The target is an archaeal DUF371 domain-containing protein: MEFVIHAKGHENVRALHKTTLEITKETYLTPRGDCIIGVSADKSMQDFPEEFKEKIRKSKRIIVEIEVEGIKDVVIGRGDERLILSHPTDIVIRKSDFICPRTLMIKANKGAKDINREIVEKLKNGANLTFRIIVE

The starting binder is a nanobody: QVQLQESGGGLVQAGGSLRLSCAGSGRTDNILGIAWFRQAPGKEREFVSSIRLRNGLTVYRDSVKGRFTIARDNAANAVYLQMNSLKPEDTAVYYCAAENDNRDYYYWGQGTQVTVSS

Structure prediction before any mutation:
């Protein structure tokens, strides 16, 4: 089961945060937001079908594929029954186990700093981003 | 360094109301948002509500929608949580927390007790 979100890069994308990674429907980004790799996302977790939310909560393995201009990176984490999955704009991947409405998945193997730097350079130039969430 | 101070907790009968306040001082220019969390004895701390200061975006835990309202009071440099139609299950210590641009809650107040009697 999968869900696809399209977002855009931004000149202030730095992708240097060690423990989190985010896309957001908001269009605003400063260099301080160094977890954010994509802005102007076309969907949020409020657009997830309830069946998809339940699969996320029960999954021990969630895959996020990040693709920019033919280059892919992959982030792997897990769900948790406590996941809220309700934030109207933000989707956050966490290496920690912290849960709030923004949290998509926990115990991820990558934060923003770990994303392929070629992808990050393209995002700094405003390239489009595909964010594909795959739950087995 | 930001400082957050909660106030407005107390004892109230079921069906009653309380208003919590989260007053900010010190360095507040890096705050993306303010959230309220609560923790009942023997339970995990849970999200209650949040407000993004830049644009007023609010988020609520489902069990409090329609009963609780989070809002900014710019004149007081504070965020308040209006809690109406209180239930015994709302009994907890309520914490306000400051959020930075990396979506981390990097400062937490000391908490204020809310007790709802039946």
């Amino acid at each position: 089961m999968e869900f696809v979100i399209h977002a855009k890069g931004h000149e202030n994308v730095r992708a240097l945060h060690k423990t989190t990674l985010e896309i957001t429907k908001e269009t605003y980004l400063t260099p301080r937001g160094d977890c954010i790799i994509g802005v102007s996302a076309d969907k949020s977790m409020q657009d997830f079908p309830e069946e998809f939310k339940e699969k996320i909560r029960k999954s021990k393995r969630i895959i996020v594929e990040i693709e920019v201009e033919g280059i892919k990176d992959v982030v792997i984490g897990r769900g948790d029954e406590r996941l809220i999955l309700s934030h109207p704009t933000d989707i956050v991947i966490r290496k920690s186990d912290f849960i709030c409405p923004r949290t998509l998945m926990i115990k991820a193997n990558k934060g923003a700093k770990d994303i392929n730097r070629e992808i990050v350079e393209k995002l700094k130039n405003g390239a489009n981003l595909t964010f594909r969430i795959i739950v087995e | 360094q930001v400082q957050l101070q909660e106030s407005g907790g107390g004892l109230v009968q079921a069906g009653g109301s309380l208003r919590l306040s989260c007053a900010g001082s010190g360095r507040t220019d890096n705050i993306l948002g303010i959230a309220w969390f609560r923790q009942a004895p023997g339970k995990e701390r849970e999200f209650v509500s949040s407000i993004r200061l830049r644009n007023g975006l609010t988020v609520y835990r489902d069990s409090v929608k329609g009963r609780f309202t989070i809002a900014r009071d710019n004149a007081a440099n504070a965020v308040y949580l209006q809690m109406n139609s209180l239930k015994p299950e709302d009994t907890a210590v309520y914490y306000c927390a400051a959020e930075n641009d990396n979506r981390d809650y990097y400062y937490w107040g000391q908490g204020t007790q809310v007790t709802v009697s039946s």

Both chains are numbered sequentially, with no antibody scheme. Every structure here is a model, and every verdict on binding is computed rather than measured.

The site is mostly loops, mixing charged residues with nonpolar ones. At the start, the nanobody's CDR2 meets target E26, Y28, P88 and D90, while CDR3 reaches target H17, E22, R32, F98 and R102, among others. Framework residues F37 and F47 rest on target F98 and P101.

If we change the binder's L to I at position 57 and D to E at position 104, is the mutant stronger or weaker? Neither; it is predicted to be comparable, so the start remains our working design. In CDR2, L57 lies against target P88, which I57 only grazes. In CDR3, the longer E104 keeps the hydrogen bond to target H17, packs against that ring and also bonds to T19. A small loss and a small gain may cancel.

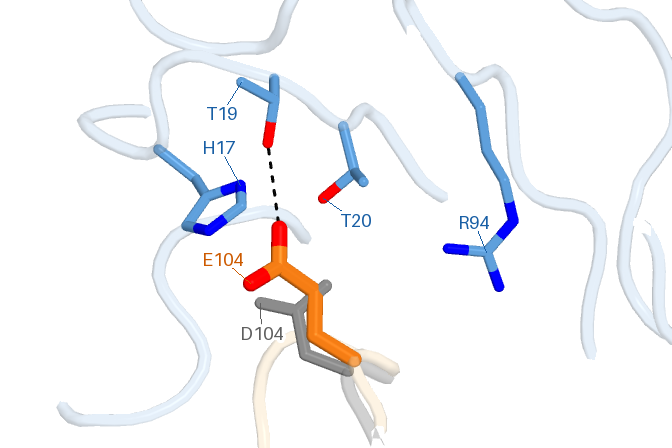
D to E at position 104 beside target H17, T19, T20 and R94, with the old side chain gray, the new one orange and target residues blue. Here and below, any dashes link polar atoms that lie close in one sampled model; the text goes by what most predictions agree on, which may be fewer bonds.

Does R to S at position 54, with L to I at position 57, make a weaker binder? Yes, far weaker by prediction. Serine in CDR2 loses the hold R54 has on target Y28, and the binder's R52 and V59 stop packing against target E26 and P88. Since I57 was tolerated a moment ago, suspicion falls on the short serine.

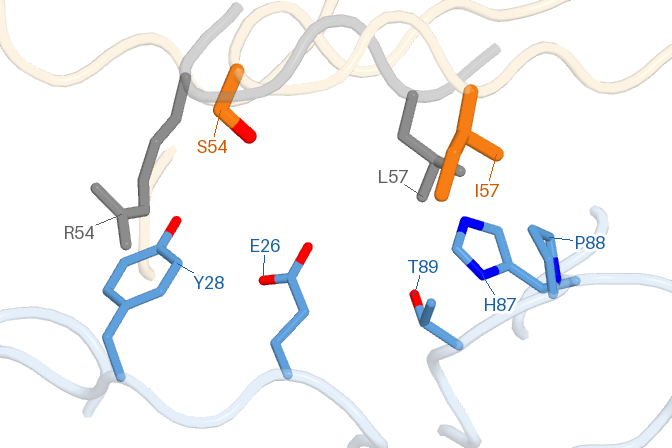
L to I at position 57 and R to S at position 54, with target E26, Y28 and P88.

Is binding impaired by L to T at position 57 and D to P at position 101? Yes, the model says so. Threonine hardly reaches target P88. Proline in CDR3 still lies against target R32 but, being uncharged, cannot keep the aspartate's salt bridge. Hydrogen bonds to target E26 and H17 also vanish, so the cost may be shared.

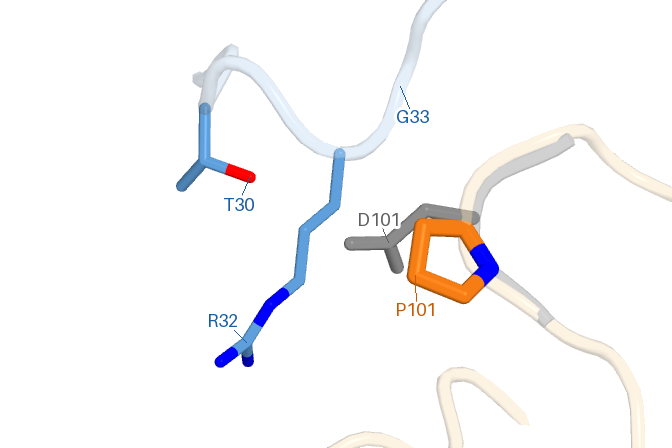
D to P at position 101, near target T30, R32 and G33.

What is the verdict on N to E at position 30 with L to Y at position 57? Detrimental, as computed. In CDR1, N30 only brushes target R32, and glutamate finds no lasting partner. Tyrosine covers target T89 as well as P88, but the binder's R52 and R103 lose packing. The larger ring may unsettle the fit.

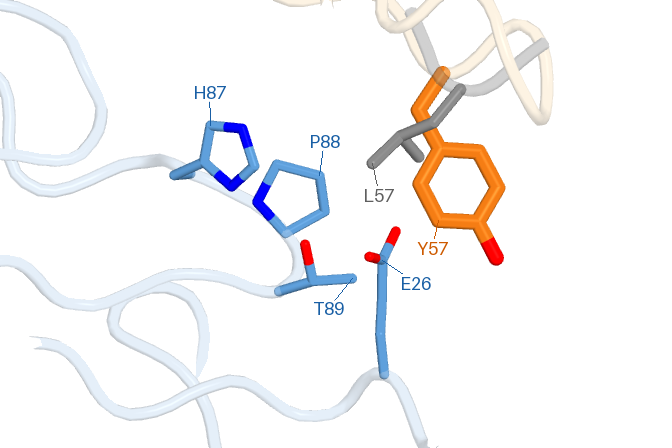
L to Y at position 57, with target E26, H87, P88 and T89.

With R to I at position 54 and R to Y at position 103, does the mutant bind more tightly than the working design? No, it is predicted to bind far less tightly. Isoleucine still touches target Y28. Tyrosine in CDR3 packs against target E22, C35 and R102 but gives up the salt bridges to E22 and D90. Lost charge pairing may matter in this pose, though we cannot separate the mutations.

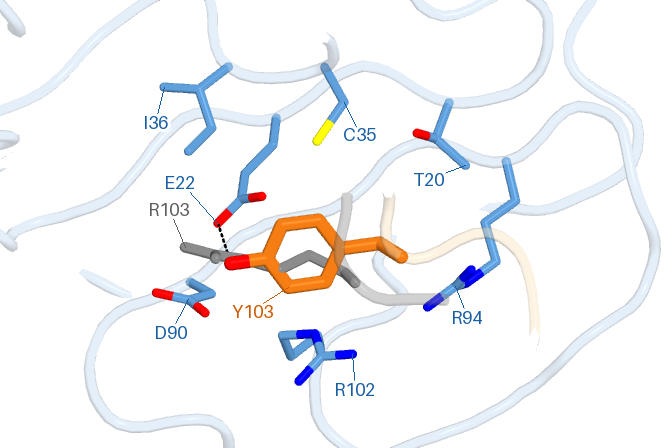
R to Y at position 103, among target residues including E22, C35, D90 and R102.

Suppose we make V to N at position 59 and E to Y at position 99: stronger or weaker? Much weaker, by prediction, and the model finds no reliable placement. V59 in CDR2 sits against target P88 and P101, while E99 in CDR3 pairs with target R102. Putting a polar group against prolines or removing that counter-charge could each be responsible.

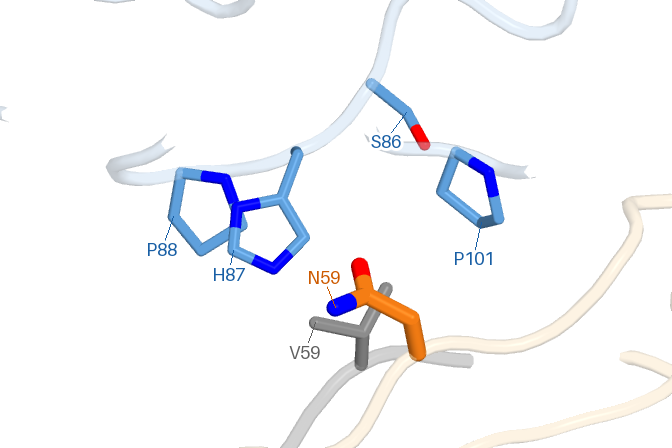
V to N at position 59, with target S86, H87, P88 and P101.

Would L to F at position 32, with D to E at position 104, weaken the binder? No, it is predicted to be stronger, and this becomes the working design. E104 again adds packing to its hydrogen bond with target H17. Neither residue at position 32, in CDR1, touches the target consistently, so the contacts explain the gain only partly.

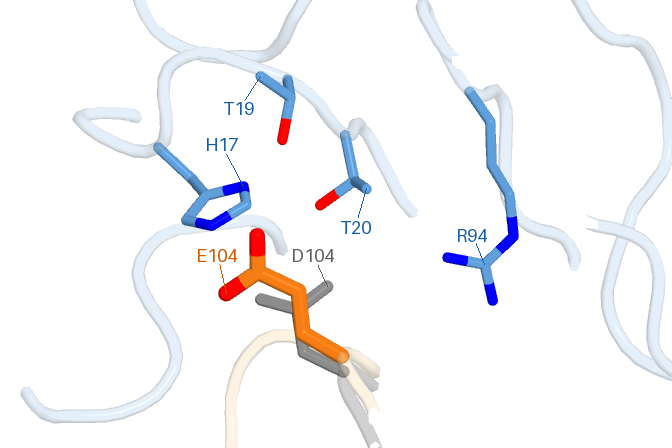
D to E at position 104, near target H17, T19, T20 and R94.

Is binding impaired by L to I at position 57 and Y to G at position 105? Yes, in the model, so neither is kept. Isoleucine again only skims target P88, and glycine in CDR3 removes the ring lying on target F98. The binder's N102 also loses contacts with target H17 and D34, suggesting that the loop settles differently.

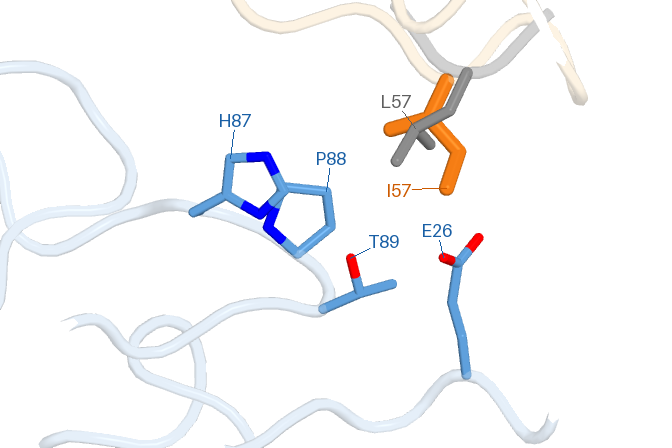
L to I at position 57, with target E26, H87, P88 and T89.

And the verdict on R to K at position 54 with N to S at position 55? Predicted to be detrimental. In the working design, R54 forms a salt bridge with target E26, and N55 hydrogen-bonds to it. Lysine keeps the contact with target Y28 but not the bridge, and serine scarcely reaches E26. Reach and geometry seem to matter along with charge.

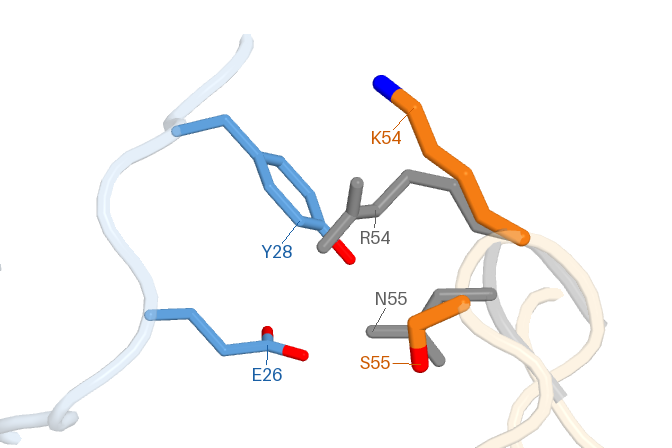
R to K at position 54 and N to S at position 55, beside target E26 and Y28.

Do R to H at position 52 and R to Y at position 54 tighten binding? No, the predicted binding is far looser. In CDR2, the mostly neutral histidine gives up R52's salt bridges to target E26 and D90, while tyrosine loses E26 and Y28. The loop apparently sheds its anchors without finding replacements.

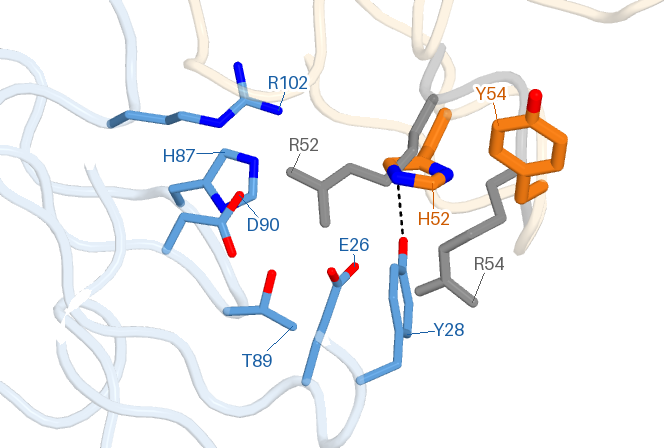
R to H at position 52 and R to Y at position 54, with target E26, Y28, D90 and R102.

With R to V at position 54 and V to F at position 59, would you call the mutant stronger or weaker? The model calls it much weaker. Valine holds neither target E26 nor Y28. Phenylalanine keeps target H87 and P88 but loses P101, perhaps because it is too bulky to nestle there.

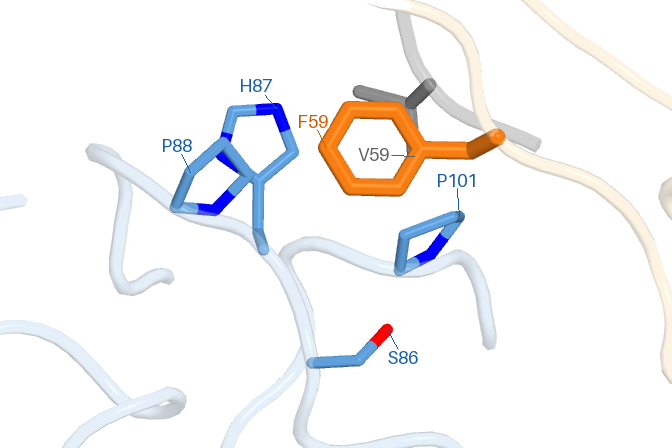
V to F at position 59, with target S86, H87, P88 and P101.

Might R to E at position 52, with R to V at position 103, give a weaker binder? No, a stronger one by prediction, and it becomes the working design. The arginines' salt bridges to target E22, E26 and D90 go, but so does their closeness to the positive target R102. The binder shifts: E52 hydrogen-bonds to target H87, despite the like charge of nearby D90, and V103 makes no lasting contact. Binder F32 now packs against target R102, F47 against I84, and L57 against H87. Relieved repulsion and a new seating plausibly explain the gain, which belongs to the pair.

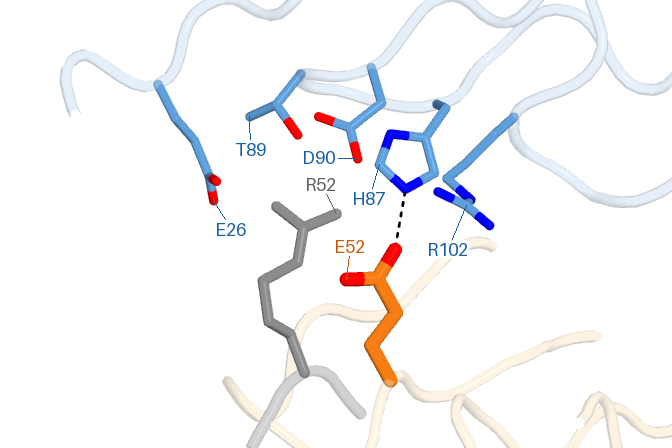
R to E at position 52, with target E26, H87, T89, D90 and R102.

Is binding impaired by V to R at position 59 alone? Yes, severely in the prediction, with no trustworthy pose. Valine rests against target H87 and P101, where a long, charged side chain probably does not fit.

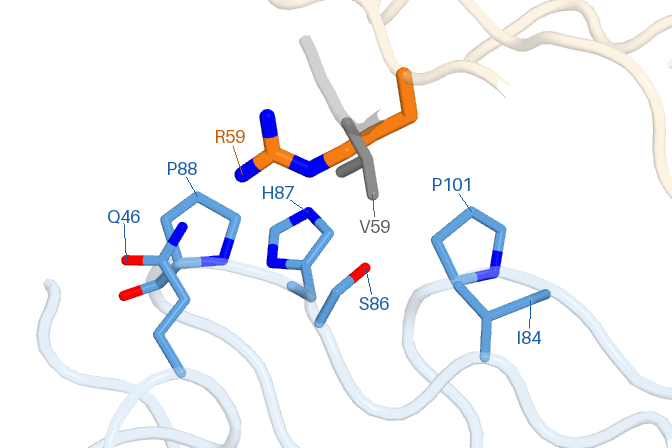
V to R at position 59, among target residues including I84, H87, P88 and P101.

What is the verdict on Y to S at position 106? Strongly detrimental, as modelled. This CDR3 tyrosine covers target F98 and C100, and serine holds neither. The pose moves, and binder L57 and V59 come off target H87, suggesting that the ring steadies the whole interface.

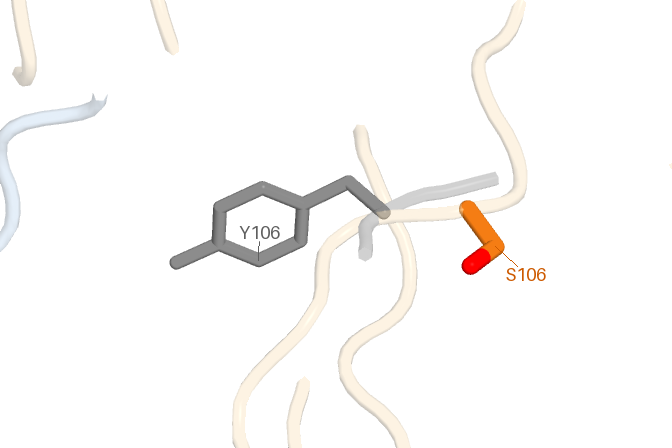
Y to S at position 106, with the old binder laid onto the new pose and no target residue close enough to draw.

Does Y to G at position 105 alone bind more tightly than the working design? Yes, it is predicted to, and we keep it. Earlier, this mutation was half of a losing pair, but then Y105 lay on target F98. Now it only grazes F98, as does glycine. Extra backbone freedom may help, but the contacts do not explain the gain: the only change is a lost hydrogen bond from binder E104 to target T19.

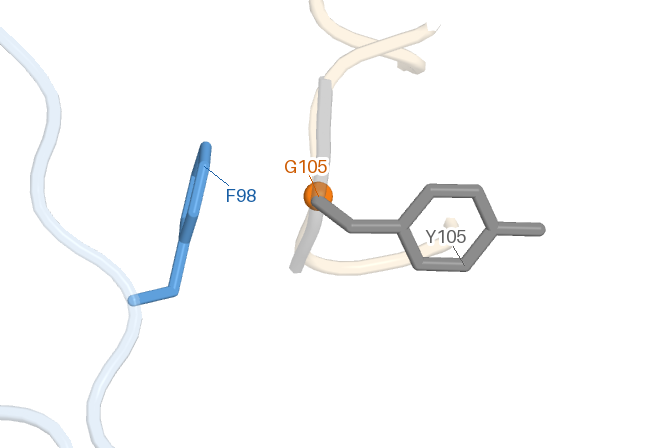
Y to G at position 105, beside target F98.

That mutant is the best overall, with a confidently modelled interface and far better predicted binding than the start: QVQLQESGGGLVQAGGSLRLSCAGSGRTDNIFGIAWFRQAPGKEREFVSSIELRNGLTVYRDSVKGRFTIARDNAANAVYLQMNSLKPEDTAVYYCAAENDNVEGYYWGQGTQVTVSS

It carries L to F at position 32, R to E at position 52, R to V at position 103, D to E at position 104 and Y to G at position 105.

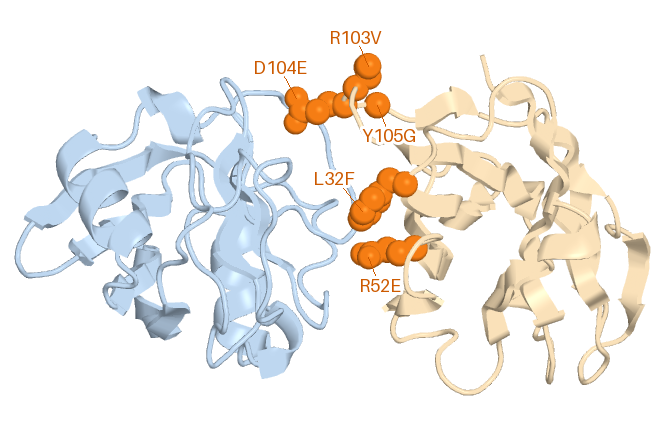
The final complex, with the target pale blue, the binder pale orange and side chains that differ from the start as orange spheres.

So what does this target want? The predictions favor a compact nonpolar valine at binder position 59 against target H87 and P101, and an aromatic ring at position 106 against target F98; single mutations support both. Binder L57 covers target H87 and P88, F47 covers I84 and P101, and F32 lies against R102.

Around this packing, they favor binder E99 pairing with target R94 and R102, E104 reaching R94 and S96, and E52 bonding to H87. Arginine suits position 54, facing target E26 and Y28: every replacement fared worse, though always alongside another mutation.

The predictions argue against bulk or polarity at position 59, a small side chain at 106 and, more tentatively, positive charges crowded near target R102. Position 105 does better as glycine in the final pose, a reminder that a side chain's value can depend on how the binder sits.